# Fitting a minibinder to a DUF6429 protein

A tyrosine sits between a glycine and a proline on a loop of our target, a bacterial DUF6429 domain-containing protein. The site around it includes a leucine-rich helix and a long, proline-rich tail. The binder is a 64-residue minibinder with two helices. Every structure and binding outcome here is computed, and none comes from measurement.

Target sequence: MENLIRDLTLMLLYLTSWAEKTPFGAVRRSWKGYPFETLDELAKEGVIDGSGRAKSVRLTEAGEKEARRLLARYGLNAPEPPEHESRATRPQKP

Starting binder: SRRIRRRAARIRAIIRIIKEILGILKRESDPNSPKVRRHMRHVERHKEELEEELEELEEEAEED

Structure prediction before any mutation:
């Protein structure tokens, strides 16, 4: 059950993520819309970086790879999140 | 426009996957667990927000 919630939460963070441009390149972010204990566990695994007061987390490169692996493992044929920063692709914040 | 229709198609696909994720949670986890219930509420809220956005996008696409 704990692994299941962890797996599903990471997949959802990825599926609902958006790209954000920074001076050092694009990063992928997703809202902190899940219980803090689950987000803390994911951060300890190195799949997200969710420190600070921001309302979103950053998906690490490892997190993106793991999310794609999990989607394939569960047989979920998901579209890739958009690579472009765009107002039209940004979800409403919680 | 084609951009709006592509985004609508993507949101439709994500909603389908969220429904599958909710099904997995219902089958494989304890429905009385407060942690499971909290996660299911978060997931259902995300689905509802996407459904609202999809409706708006489909209305905009018809204007083209």
């Amino acid at each position: 059950m704990e692994n299941l919630i962890r797996d599903l939460t990471l997949m959802l963070l990825y599926l609902t993520s958006w790209a954000e441009k920074t001076p050092f390149g694009a990063v992928r972010r997703s809202w902190k819309g899940y219980p803090f204990e689950t987000l803390d566990e994911l951060a300890k695994e190195g799949v997200i970086d969710g420190s600070g007061r921001a309302k979103s987390v950053r998906l690490t490169e490892a997190g993106e790879k793991e999310a794609r692996r999990l989607l394939a493992r569960y047989g979920l044929n998901a579209p890739e999140p958009p690579e472009h920063e765009s107002r039209a692709t940004r979800p409403q914040k919680p | 426009s084609r951009r709006i229709r592509r985004r609508a198609a993507r949101i439709r696909a994500i909603i389908r996957i969220i429904k599958e994720i909710l099904g997995i949670l219902k089958r494989e986890s304890d429905p009385n667990s407060p942690k499971v219930r909290r996660h299911m509420r978060h997931v259902e809220r995300h689905k509802e927000e996407l459904e609202e956005e999809l409706e708006e996008l489909e209305e905009e696409a018809e204007e083209d």

At the start, the binder's first helix lays isoleucines and a leucine against target Leu4, Leu8, Leu12 and Leu76. Its second helix brings histidines to the loop around that tyrosine, target Tyr34. Each round mutates the incumbent, meaning the best design so far, and mutations carry forward only when the variant takes its place.

## Round 1: E49N

Glu49, on the binder's second helix, has no lasting contact with the target. In the E49N variant, predicted recognition of the target is better, and it becomes the incumbent. Asn49 finds no steady partner either, so contacts don't explain the gain. Removing a negative charge may help.

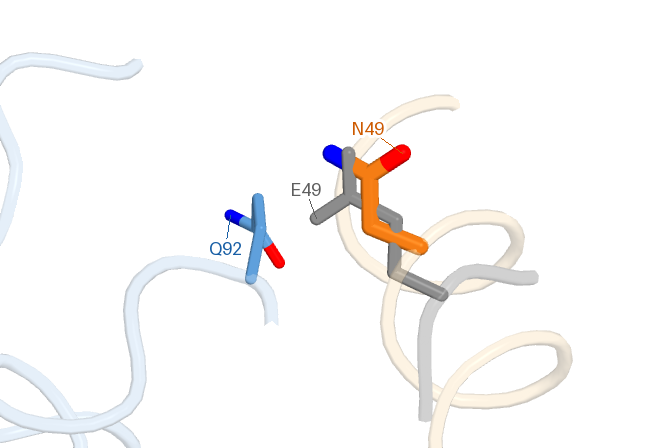
E49N near target Gln92, with the old side chain gray, the new one orange and the target residue blue. Throughout, dashed lines are the polar contacts of just the one model drawn; the text follows the consensus of the predictions, so the two can differ.

## Round 2: I24H/R38L

First-helix Ile24 rests against target Leu4, while second-helix Arg38 meets target Pro35 and forms a salt bridge with Glu37. If I24H/R38L is introduced, the computed verdict is impaired binding. His24 only grazes target Leu4 and Tyr74, and Leu38 keeps Pro35 but loses the bridge. Either loss could be responsible.

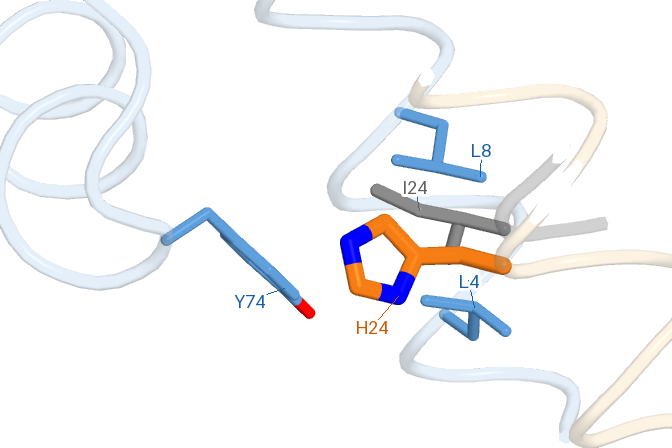
I24H beside target Leu4, Leu8 and Tyr74.

## Round 3: I14M

Ile14, on the first helix, brushes target Leu15 and Thr16. Introducing I14M is expected to lower binding. Met14 adds only a faint touch on target Pro79, so its greater flexibility may be a cost with little packing in return.

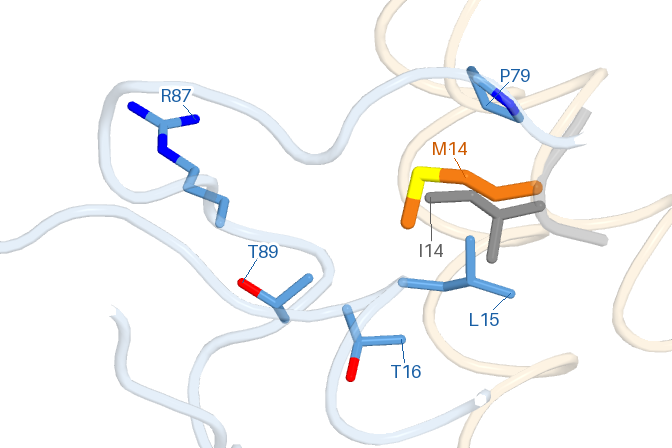
I14M with target Leu15, Thr16 and Pro79.

## Round 4: R10S

First-helix Arg10 lies against Pro82 in the target's tail. According to the structural model, R10S decreases binding. Ser10 has no stable contact, although the second helix picks up target Ala88 and Thr89. Serine is probably too short to reach the proline.

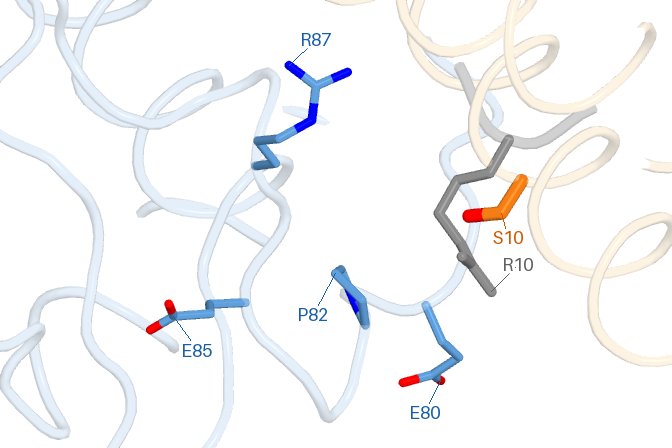
R10S near target Glu80, Pro82, Glu85 and Arg87.

## Round 5: H42N

His42, on the second helix, covers target Gly33, Tyr34 and Pro35. Putting H42N into the binder decreases its predicted affinity. Asn42 just skims Pro35, though binder His46 gains a hydrogen bond to the target's Gly33 backbone. A small amide seems a poor substitute for a flat ring against this loop.

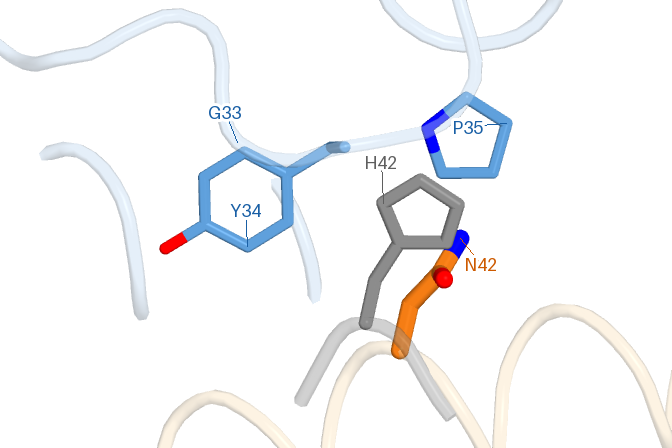
H42N facing target Gly33, Tyr34 and Pro35.

## Round 6: S29N/H46W

Ser29, in the binder's loop, has no regular partner, and second-helix His46 lightly touches target Tyr34. For the binder carrying S29N/H46W, modelled association is strongly disfavored relative to the incumbent. Asn29 grazes target Met1 and Leu4. Trp46 presses on target Thr16, Trp31, Gly33 and Tyr34, hydrogen bonding to the last. The added contacts don't explain the drop. The large ring may crowd the site, but neither mutation is tested alone.

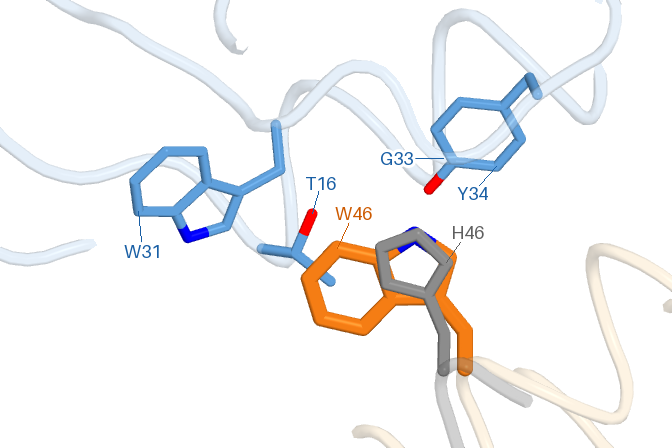
H46W among target Thr16, Trp31, Gly33 and Tyr34.

## Round 7: I24V

This mutation trims one carbon from binder Ile24, which leans on target Leu4. In the I24V variant, recognition is predicted to be poorer. Val24 still reaches Leu4, but the smaller side chain presumably fills the space less well.

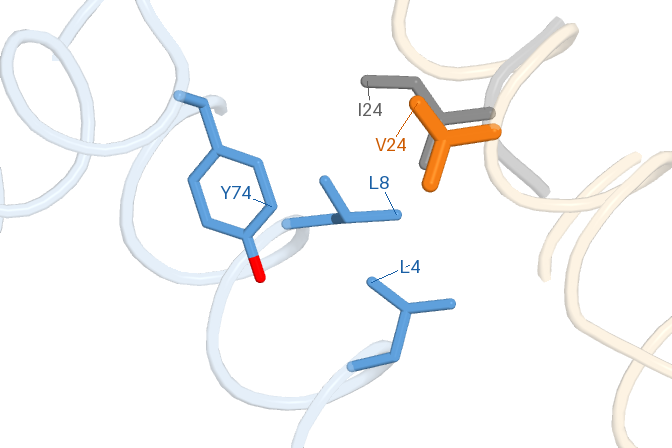
I24V beside target Leu4, Leu8 and Tyr74.

## Round 8: H39Y/E48R

On the second helix, His39 contacts target Ile5, Pro35 and Thr38, hydrogen bonding to the threonine, while Glu48 has no steady partner. With H39Y/E48R, the computed verdict is improved binding, and both mutations join the incumbent.

Tyr39 keeps Ile5 and Pro35 and now lies against target Thr9, with hydrogen bonds to its side chain and backbone. Arg48 stays unengaged, and binder Arg38 loses its bridge to target Glu37. Tyrosine's longer reach is a plausible cause, though the charge reversal at position 48 could also contribute.

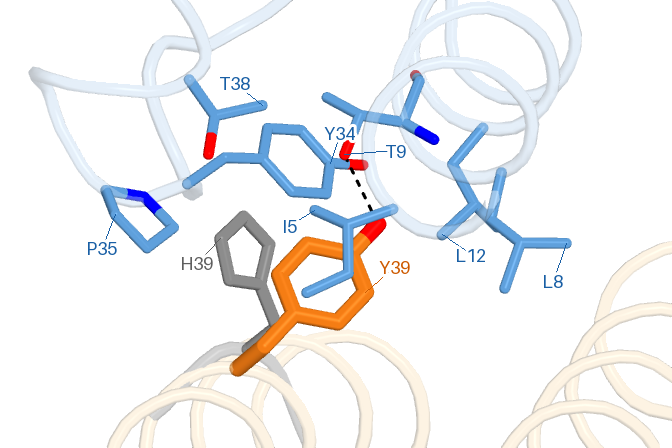
H39Y with target Ile5, Thr9, Pro35 and Thr38.

## Round 9: L50V

Second-helix Leu50 makes no persistent target contact. Introducing L50V is predicted to lower binding. Val50 makes none either, while binder Ile18 loses target Leu12 and binder Arg10 gains a hydrogen bond to the target's Glu80 backbone. The effect may be indirect, since valine suits helices less well than leucine.

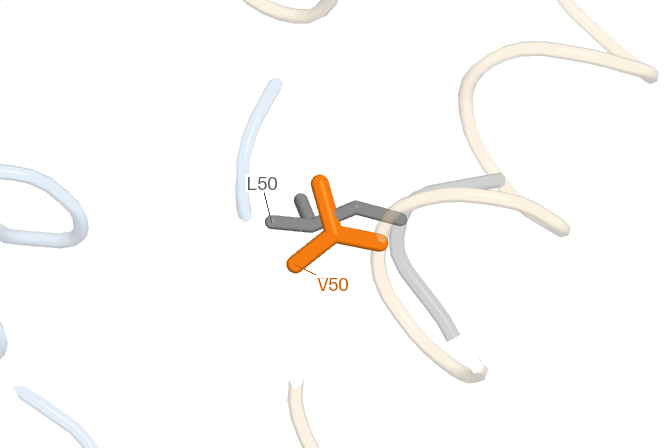
L50V, with no target residue close enough to draw.

## Round 10: I14F/I24F

On the first helix, Ile14 skims target Leu15, Thr16 and Pro79, and Ile24 sits against Leu4. In the structural model, I14F/I24F sharply decreases binding. Phe14 settles onto target Leu15 and Pro79, while Phe24 leaves Leu4 for Tyr74. Losing Leu4 may matter, but either ring could be too bulky.

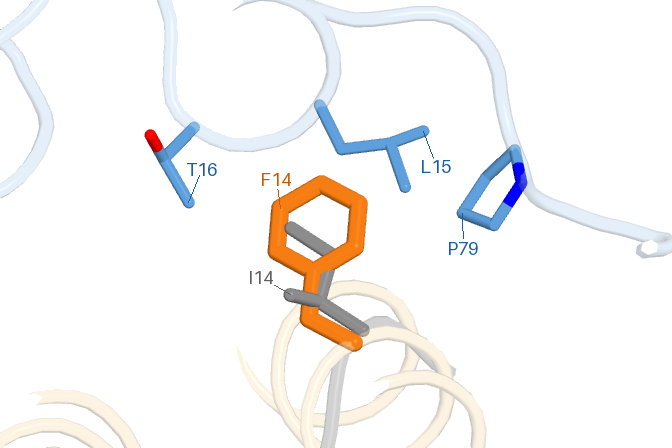
I14F next to target Leu15, Thr16 and Pro79.

## Round 11: D30L

Asp30, in the binder's loop, makes glancing contact with target Met1. Introducing D30L reduces the binder's computed affinity. Leu30 engages Met1 no more firmly, and among several distant shifts, binder His46 trades packing against target Tyr34 for Thr16. Aspartate often stabilizes turns, so replacing it may alter how the helices sit.

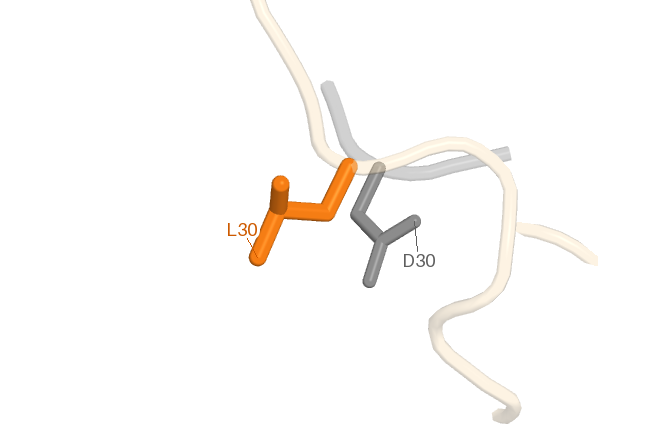
D30L, with no target residue near enough to show.

## Round 12: I24Y/H46F

Binder Ile24 meets target Leu4, and binder His46 now contacts target Gly33, Tyr34 and Pro94, with a hydrogen bond to Tyr34. With I24Y/H46F, predicted association falls far below the incumbent's. Tyr24 retains Leu4, but Phe46 moves to target Thr16 and Pro91, and binder Lys35 loses a salt bridge to target Glu2. Leaving Tyr34 may hurt, as may the extra bulk at position 24.

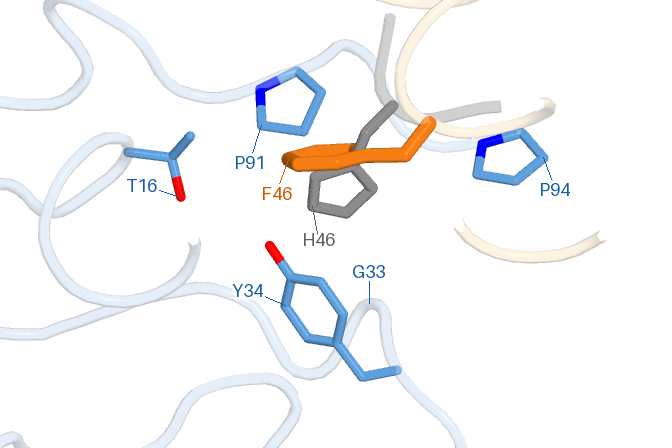
H46F among target Thr16, Gly33, Tyr34, Pro91 and Pro94.

## Round 13: R10Y

Binder Arg10 currently runs along target Pro79 and Pro82. In the R10Y variant, modelled recognition is about the same, so the incumbent stays. Tyr10 keeps both prolines, adds Pro81 and hydrogen bonds to the target's Leu15 backbone, while binder Ile14 closes onto Leu15 and Pro79. Aromatic rings pair well with proline, but arginine's long chain apparently serves equally well.

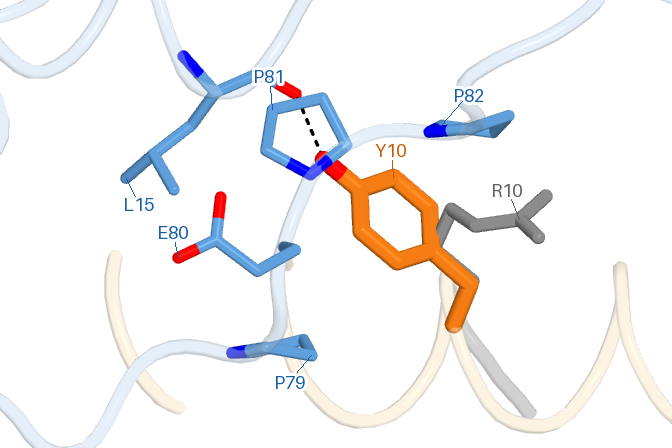
R10Y with target Leu15, Pro79, Pro81 and Pro82.

## Round 14: E20G/Y39F

First-helix Glu20 rests on target Leu76. Binder Tyr39 touches target Ile5, Thr9 and Pro35 and hydrogen bonds to Thr9. If E20G/Y39F is introduced, the predicted verdict is weaker binding. Gly20 lets go of Leu76. Phe39 contacts target Ile5, Leu8 and Thr9 without the hydrogen bonds. The missing hydroxyl, the lost packing and glycine's tendency to loosen helices are all candidate causes.

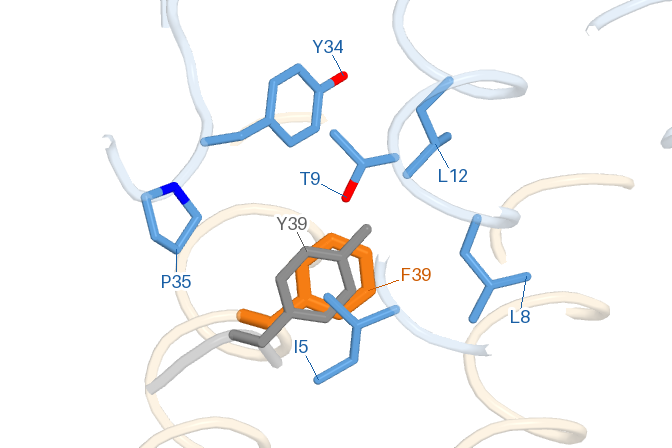
Y39F with target Ile5, Leu8, Thr9 and Pro35.

## Round 15: L25A

Leu25, on the first helix, nestles against target Leu8. Introducing L25A is expected to weaken binding. Ala25 scarcely reaches target Leu4 and Leu8. Binder Tyr39 also loses packing against target Thr9 and Pro35, as does binder His46 against Tyr34, suggesting that the binder shifts to fill the gap.

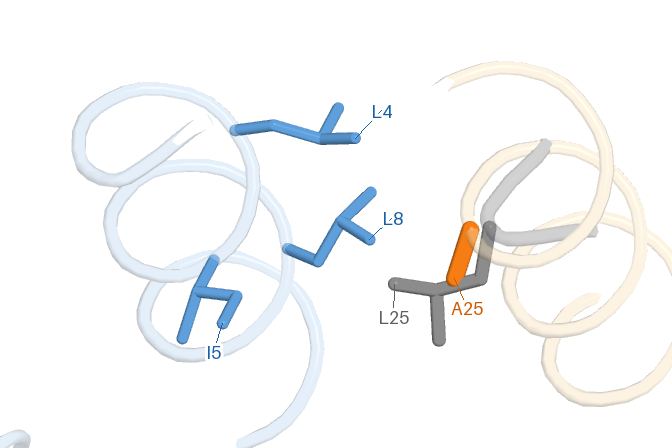
L25A opposite target Leu4, Ile5 and Leu8.

## Round 16: R38F

Binder Arg38 now only brushes target Pro35 and Glu37. According to the model, R38F leaves binding essentially unaffected, and it is not kept. Phe38 rests on Pro35, while binder Arg10 loses target Pro79 and binder Lys35 loses target Ile5. The gains and losses may cancel.

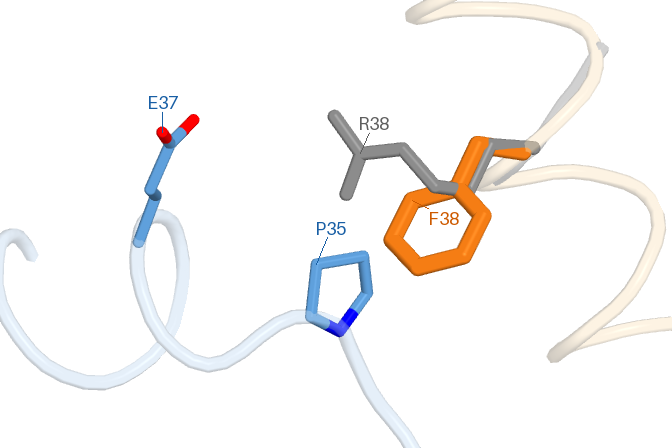
R38F beside target Pro35 and Glu37.

## Round 17: H46K

Binder His46 lies against target Gly33, Tyr34 and Pro94 and hydrogen bonds to Tyr34. Introducing H46K increases predicted affinity, making this variant the incumbent.

Lys46 keeps only the packing against Tyr34, but its neighbors engage the tip of the target's tail. Binder Asn49 contacts Lys93 and hydrogen bonds to the Pro94 backbone, and binder Glu52 forms a salt bridge with Lys93. A slim, flexible, positive side chain may let the tail settle in a way that rings do not.

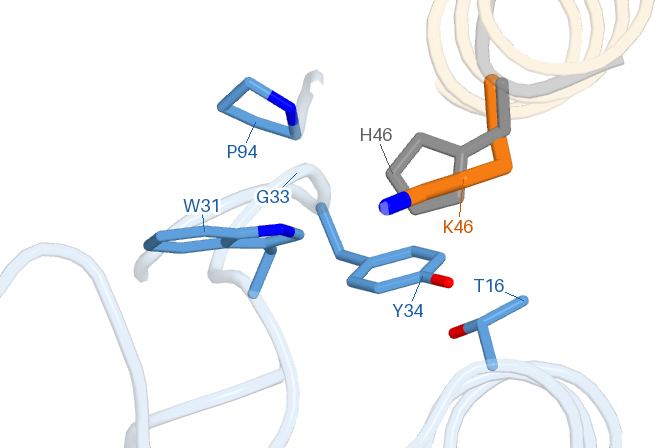
H46K among target Thr16, Trp31, Gly33, Tyr34 and Pro94.

## Round 18: R10Y

With Lys46 in place, binder Arg10 touches target Pro82 and hydrogen bonds to the Leu15 backbone. For the binder carrying R10Y, computed association is on par with the incumbent, so arginine stays. Tyr10 preserves that bond and spans target Pro79 through Pro82. Binder Ile14 again gains Leu15 and Pro79, while binder Glu53 loses target Gln92. Either long side chain seems adequate here.

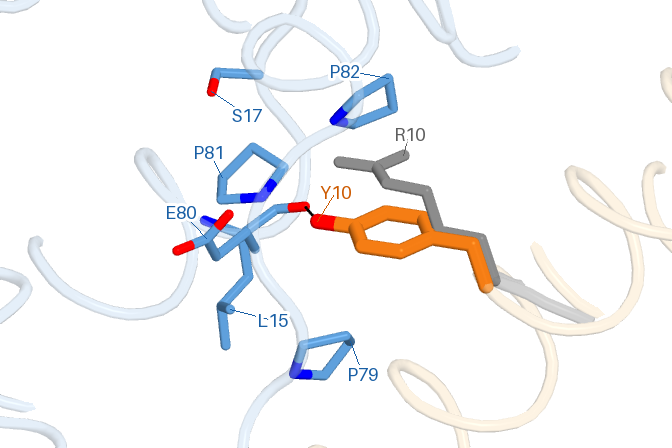
R10Y alongside target Leu15, Pro79, Glu80, Pro81 and Pro82.

## The final design: H39Y/H46K/E48R/E49N

The best design carries four mutations, all on the second helix. Its predicted binding is far better than that of the starting binder, and its interface is modelled with confidence.

Final binder: SRRIRRRAARIRAIIRIIKEILGILKRESDPNSPKVRRYMRHVERKKRNLEEELEELEEEAEED

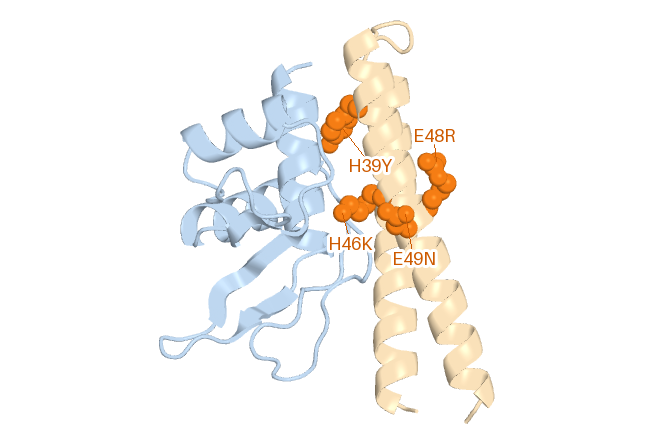
The final complex, with the target pale blue, the binder pale orange and the side chains changed by H39Y/H46K/E48R/E49N as orange spheres.

## What this target wants

The predictions favor an aliphatic face on the first helix, where binder Ile17, Ile18, Ile21, Ile24 and Leu25 meet the target's leucines. Size appears to matter: shrinking position 24 or 25 lowers predicted binding, and every variant with a ring at 24 fares worse, though always alongside another mutation. Position 10 does best with a side chain that reaches the target's prolines, either arginine or tyrosine.

On the second helix, the predictions favor histidine at 42 against the target's Tyr34 loop and lysine at 46 beside Tyr34 itself, with Asn49 and Glu52 meeting the tail. They also favor tyrosine at 39, hydrogen bonded to target Thr9, although its benefit is never separated from that of Arg48. Position 38 tolerates phenylalanine.

The models argue against large aromatics at 46, on the evidence of paired mutations, and against enlarging Ile14. They also favor keeping binder Asp30 and Leu50, which have little or no target contact but may help hold the binder in shape.